Designing a minibinder against a transcriptional repressor from Candidatus Aminicenantes

The target sequence, possibly one domain of the protein, was: MKRSAKDIQEMTDRFREAIRKAGIKLTPQRLEIFREAARTDDHPQIETIYRNVRRKMPTVSLDTVYRTLDLFQEMGLVSAVRPLAGRARFDADTKPHHHFVCTRCGAIRDFIDDGFDRLAASPSARKLGRVDSAHVELRGFCEDCLAQSSRS

The starting minibinder, 69 residues long, was: MIEVKYGARQLFYRMRREGLLGPDADAEARAAIRRIIRRNGYTDPSEPYYQFMERRAMEVFRALVRAAQ

The target was a transcriptional repressor from an unclassified member of Candidatus Aminicenantes. The helical part of the site comprised target residues I46, E47, L62, D63, Y66, R67, D70, Q73 and E74, while loops supplied A80, P83, A85, G86, R87, A88 and F90. All structures and binding outcomes here are predictions from a modelled interface, not measurements. Every swap was made in the binder, and each trial was built on and compared with the running best. The starting design had no reliable placement on the target, so no contacts could be assigned to it.

Trial 1. I2Q and Y6R put an amide and a positive charge into helix 1, in place of two hydrophobic residues with no known partners. Predicted binding was essentially unchanged. The binder still lacked a dependable position, and the starting design remained the running best.

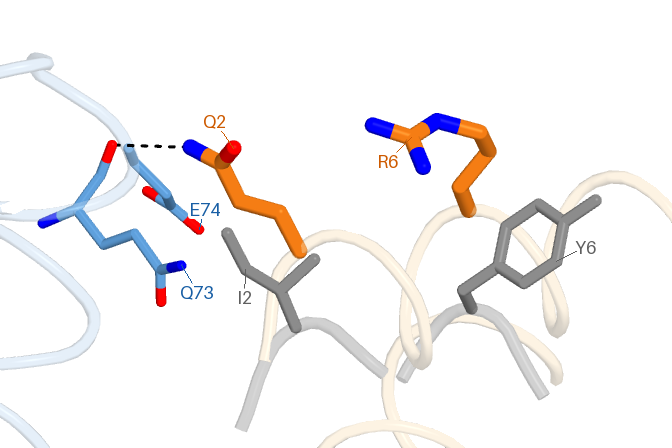
I2Q and Y6R with target Q73 and E74, showing old side chains in gray, new ones in orange and target residues in blue. Each close-up shows one of several predicted models, with close polar atoms joined by dashes; the text counts only contacts that most of the models share.

Trial 2. P48G replaced a rigid proline in helix 3, whose contacts were unknown, with flexible glycine. The variant was predicted to bind worse and was dropped. No trustworthy interface appeared, though losing the proline may have loosened the local backbone.

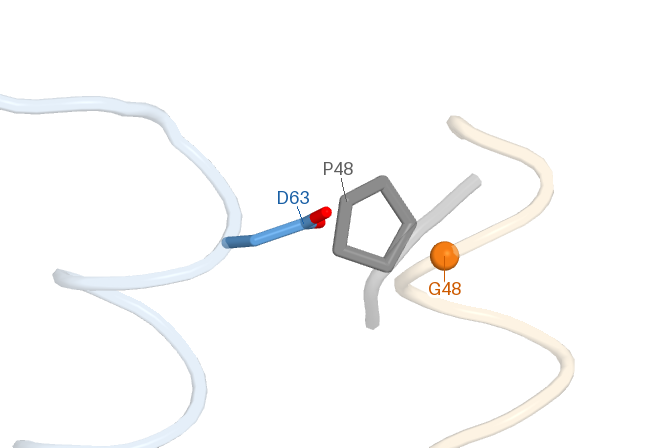
P48G in an overlay of the two binders, with target D63.

Trial 3. Y42Q in a loop, with Y49L and R55M in helix 3, removed two aromatic rings and a charge, none with an established partner. The calculation disfavored the set. With the placement still uncertain, no single swap could be blamed.

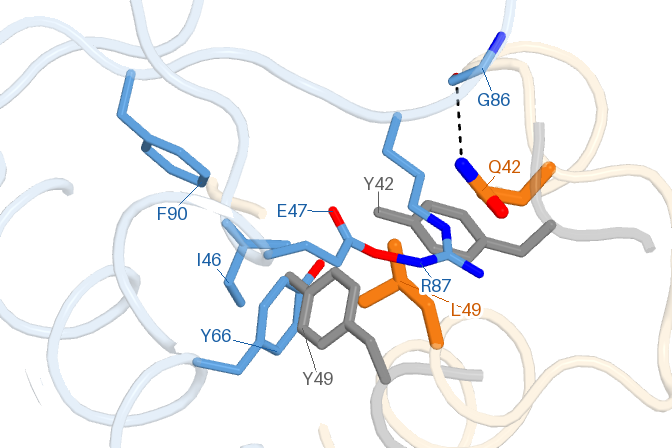
Y49L and Y42Q with target I46, E47, Y66, G86, R87 and F90.

Trial 4. E3A in helix 1 and the loop swaps S46N and E47T removed two acids and exchanged a hydroxyl for an amide. The old residues had no assignable contacts. The combination was predicted to be harmful, and it gave no reliable complex from which to learn why.

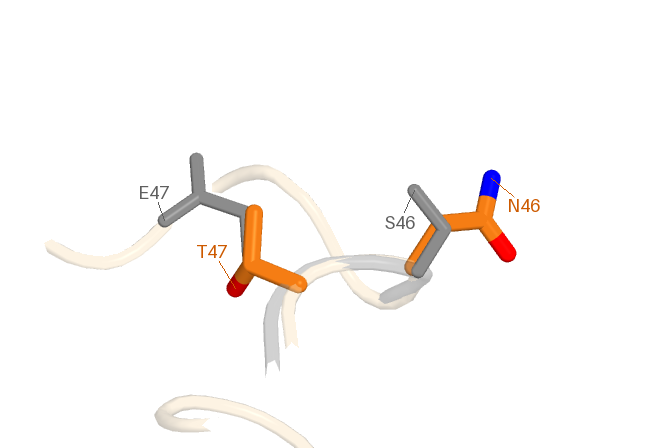
E47T and S46N in an overlay, with no target residue close enough to draw.

Trial 5. I2F enlarged a hydrophobic side chain in helix 1 that had no defined partner. The swap was predicted to be harmless, but brought no gain and was not kept. A ring here evidently did not suffice to anchor the binder.

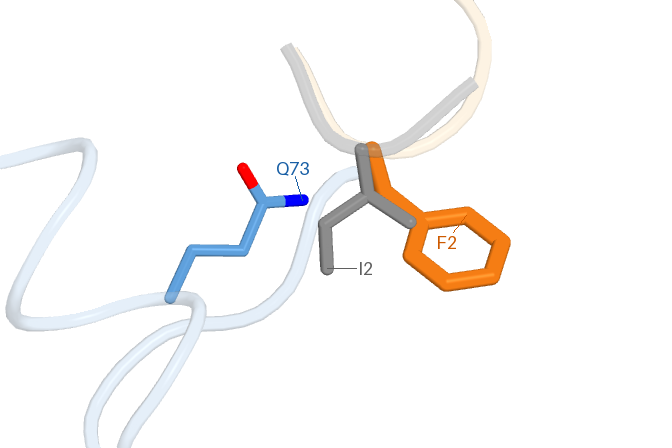
I2F with target Q73.

Trial 6. G41S and E47K restricted a loop's flexibility and reversed a charge, while Y49H put a smaller, more polar ring in helix 3. The original contacts were again unknown. This variant was predicted to bind more weakly. It too had no settled position, so the starting design stayed in place.

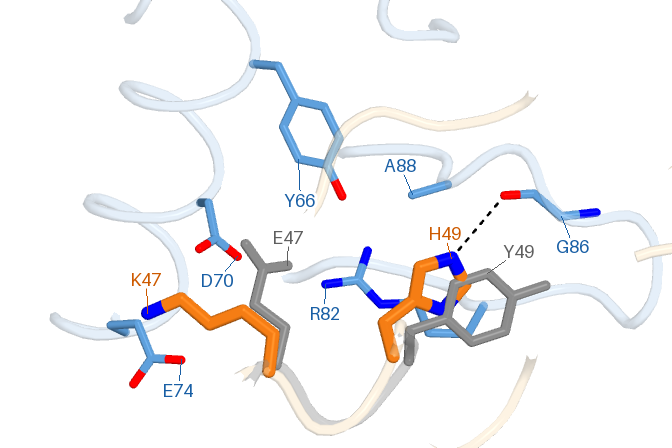
Y49H and E47K with target Y66, D70, E74, R82, G86 and A88.

Trial 7. I2Q and A8V in helix 1 came with F52W in helix 3, all at positions without established contacts. The modelled interface improved, and all three swaps entered the running best. The binder now had a credible placement. Q2 hydrogen-bonded to target D70 and lay against target Q73 and E74, while V8 made no consistent contact. W52 rested on target D63, Y66, R67 and D70 and hydrogen-bonded to D63.

Tryptophan offers a broad face and a ring NH that phenylalanine lacks, which plausibly suited this partly acidic helix. Glutamine had not helped in trial 1, making W52 an attractive explanation, but no swap was isolated.

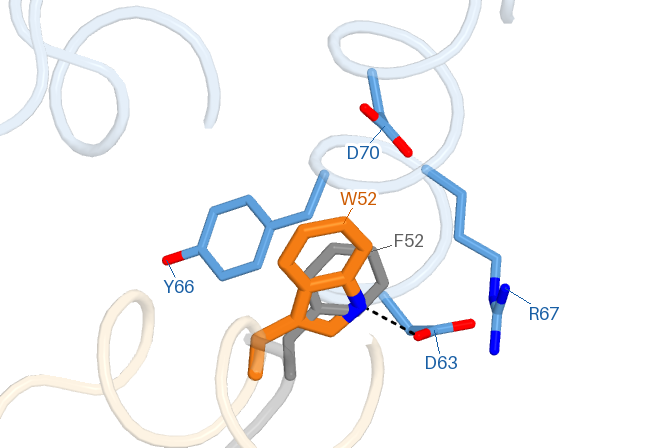
F52W with target D63, Y66, R67 and D70.

Trial 8. E28R reversed a charge in helix 2 that had no lasting target contact, and E47L removed an acid from a loop. Binder E47 had formed a salt bridge with target R87, but also sat near the like charge of target E47. The pair was predicted to bind far more tightly and was carried forward. L47 packed against target R87, while R28 gained no steady partner.

Leucine probably relieved the repulsion while covering the nonpolar part of the arginine, although E28R may have contributed indirectly. Removing the acid was no guarantee, since threonine and lysine here had belonged to disfavored sets in trials 4 and 6.

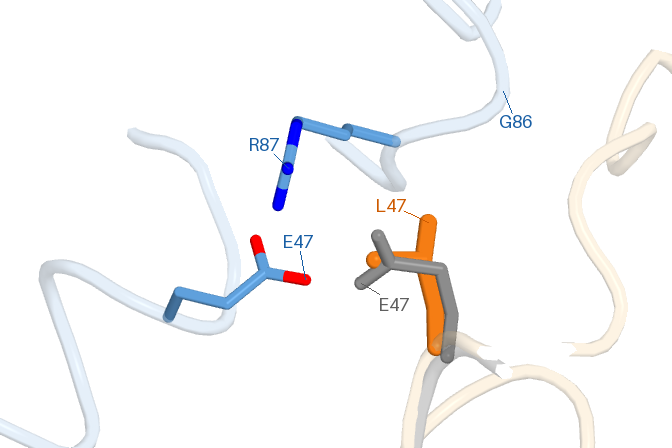
E47L with target E47, G86 and R87.

Trial 9. Q2I and W52F restored two starting residues. Q2 had lain against target Q73 and E74, while W52 had hydrogen-bonded to target D63 and covered target Y66, R67 and D70. The modelled interface deteriorated sharply, and the binder lost its defined placement. Both swaps removed side-chain hydrogen-bond donors, suggesting that this polar surface needed at least one of the two residues. The running best kept both.

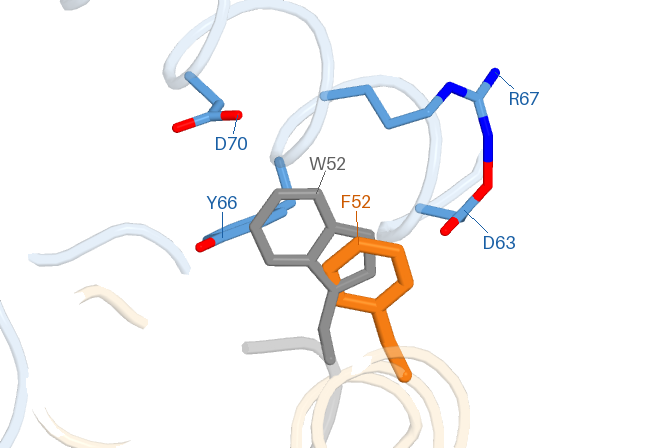
W52F with target D63, Y66, R67 and D70.

Trial 10. P48K put a long, charged side chain in helix 3, where proline had only grazed target L62 and Y66. The calculation strongly disfavored it, and no reliable complex remained. Such light contacts hardly explained the loss. Since glycine had also been disfavored, proline probably mattered by shaping the backbone between L47 and Y49.

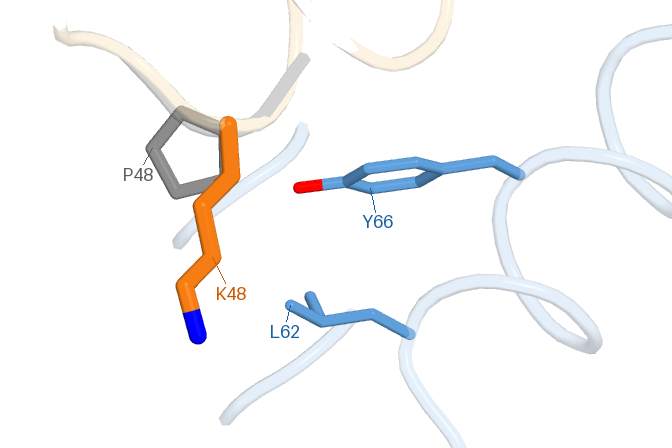
P48K in an overlay with target L62 and Y66.

Trial 11. N40Q, Y42F and R56K were all conservative swaps. N40, in helix 2, had brushed target P83, and Y42 had packed against target P83 and A88. R56, in helix 3, had formed a salt bridge with target D70 while lying near the like charge of target R67. The variant was predicted to bind much worse, with no dependable placement. A longer amide, a missing hydroxyl or a changed cationic group could each have disturbed the fit.

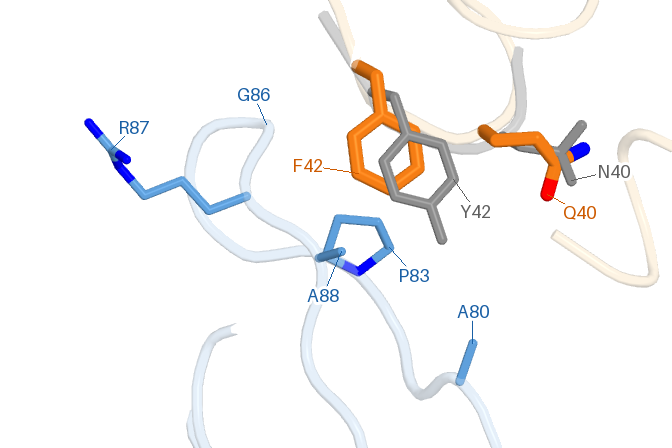
Y42F and N40Q in an overlay with target A80, P83, G86, R87 and A88.

Trial 12. Q2I was paired with R56H, changing the amide beside target Q73 and E74 and the arginine that bridged to target D70. Predicted binding was far weaker, and the binder's position became uncertain. Isoleucine cannot hydrogen-bond through its side chain, and histidine is shorter than arginine and usually neutral. The shared Q2I in trials 9 and 12 cast suspicion on that swap without proving it responsible.

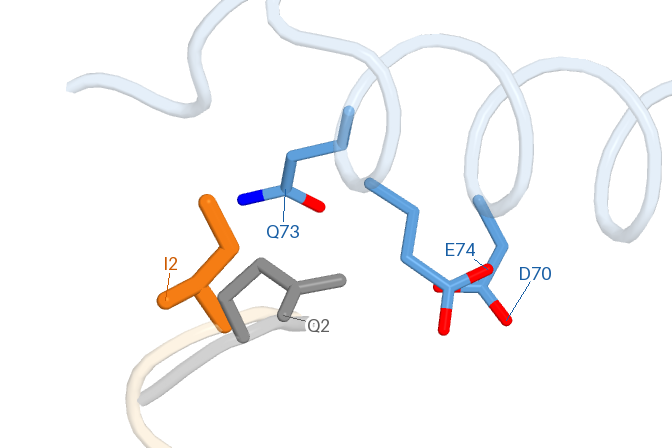
Q2I in an overlay with target D70, Q73 and E74.

Trial 13. P48S, R56L and E59K all fell in helix 3. P48 had lightly touched target L62 and Y66, R56 had paired with target D70, and E59 had just reached target R67. The set was predicted to be very harmful and left no credible interface. Losing the proline could have been enough, though removing a salt bridge and placing lysine near target R67 might have added to the cost.

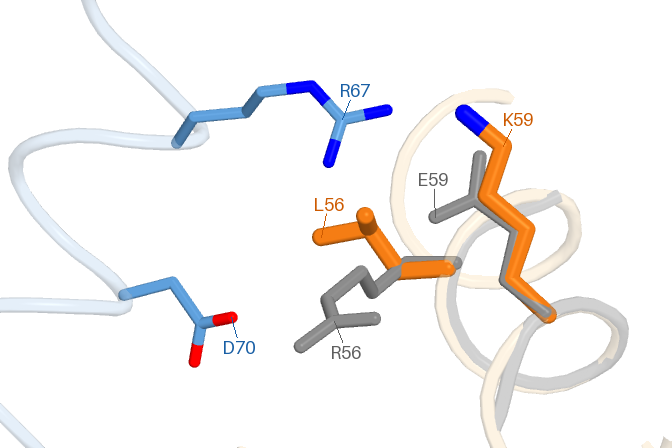
R56L and E59K in an overlay with target R67 and D70.

Trial 14. Y42M replaced the loop tyrosine that rested on target P83 and A88 with a flexible, nonpolar chain. It was predicted to bind much more weakly, and the placement was no longer reliable. Aromatic rings often stack well on proline, so hydrophobicity alone was probably a poor substitute for tyrosine's shape.

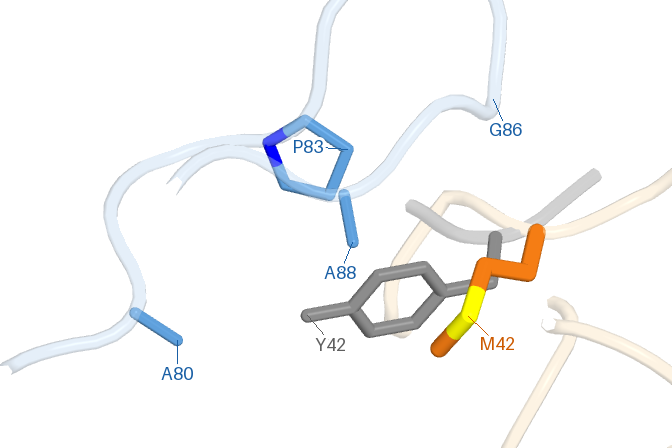
Y42M in an overlay with target A80, P83, G86 and A88.

Trial 15. M1S shortened the first residue, which had packed on target D70 and made a backbone hydrogen bond to target Q73. L47Y enlarged the loop residue lying against target R87. The modelled interface deteriorated greatly, leaving no contacts that could be trusted. Serine may have offered too little surface, or tyrosine too much bulk.

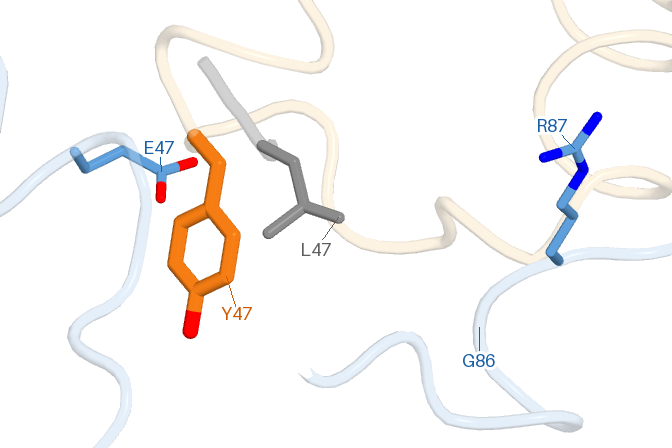
L47Y with target E47, G86 and R87.

Trial 16. M1L alone exchanged the methionine beside target D70 and Q73 for a branched residue of similar size. The swap was heavily disfavored by the calculation, and the binder had no settled position. Leucine could in principle make the same backbone hydrogen bond, so methionine's reach and flexibility probably mattered. That reading also fitted the serine in trial 15.

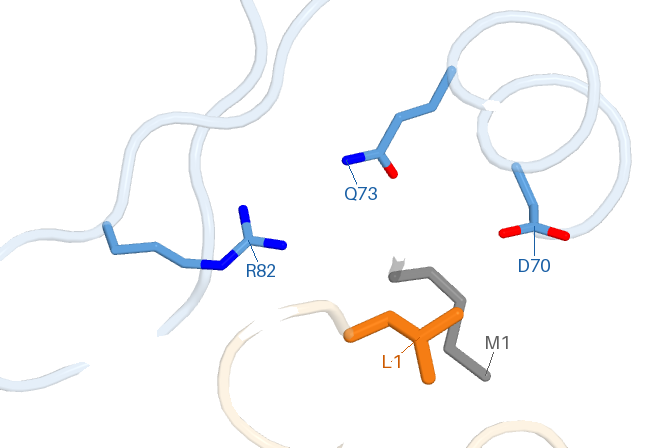
M1L with target D70, Q73 and R82.

Trial 17. Y6R introduced a positive charge in helix 1, where tyrosine had made no persistent target contact. The variant was predicted to bind better and became the running best. R6 found no steady partner either, and the salt bridge from binder R56 to target D70 disappeared, so the contacts did not explain the gain. Longer-range attraction to the target's acids was one possibility. The same swap, paired with I2Q, had made no difference in trial 1, so its value apparently depended on the rest of the design.

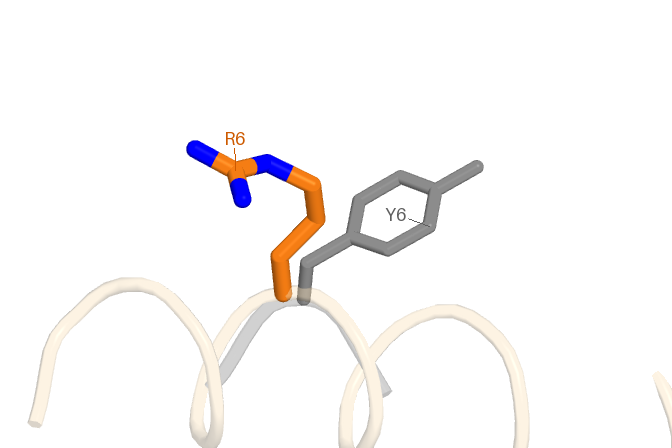
Y6R, with no target residue near enough to be drawn.

Trial 18. Y42Q put a polar amide in place of the ring packed against target P83 and A88. Predicted binding was far worse, and the defined placement was lost. As with methionine, a flexible chain seemed unable to replace tyrosine on this small nonpolar patch. The running best retained Y42.

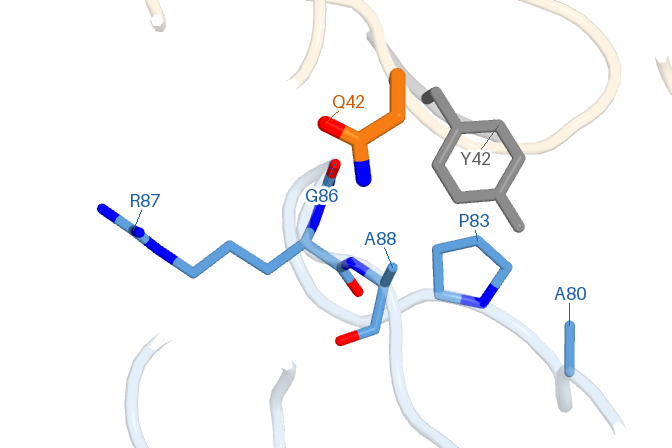
Y42Q in an overlay with target A80, P83, G86, R87 and A88.

The best design overall came from trial 17 and carried I2Q, Y6R, A8V, E28R, E47L and F52W. It had a confidently modelled interface and was predicted to bind far better than the start.

Its sequence was: MQEVKRGVRQLFYRMRREGLLGPDADARARAAIRRIIRRNGYTDPSLPYYQWMERRAMEVFRALVRAAQ

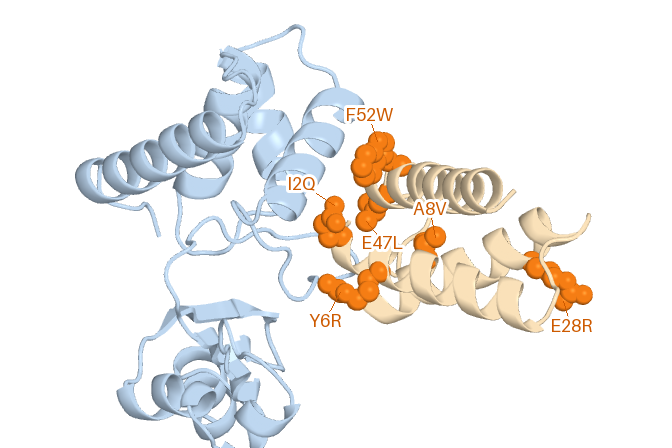
The final complex, with the target pale blue, the binder pale orange and side chains that differ from the start as orange spheres.

Along the target helix running from D63 to E74, the predictions favored a broad ring and well-placed polar groups. Binder W52 covered target Y66, R67 and D70 and donated a hydrogen bond to target D63. At the binder's N-terminus, unbranched M1 packed on target D70, Q2 hydrogen-bonded to it, and K5 supplied a salt bridge. M1, Q2 and E3 all hydrogen-bonded to target Q73, the first two through backbone contacts, and Q2 also lay against target E74.

Toward the target's loops, the predictions favored nonpolar packing: binder Y42 on target P83 and A88, L47 on target R87, and Y49 on target I46, Y66 and A88. They also favored proline at binder position 48 and, for unclear reasons, arginine at position 6. The clearest things to avoid were a flexible chain at 42, loss of P48 and leucine at 1. Evidence from combined swaps also argued against an acid at binder position 47, where repulsion from target E47 may outweigh a salt bridge, and against giving up Q2 and W52 together.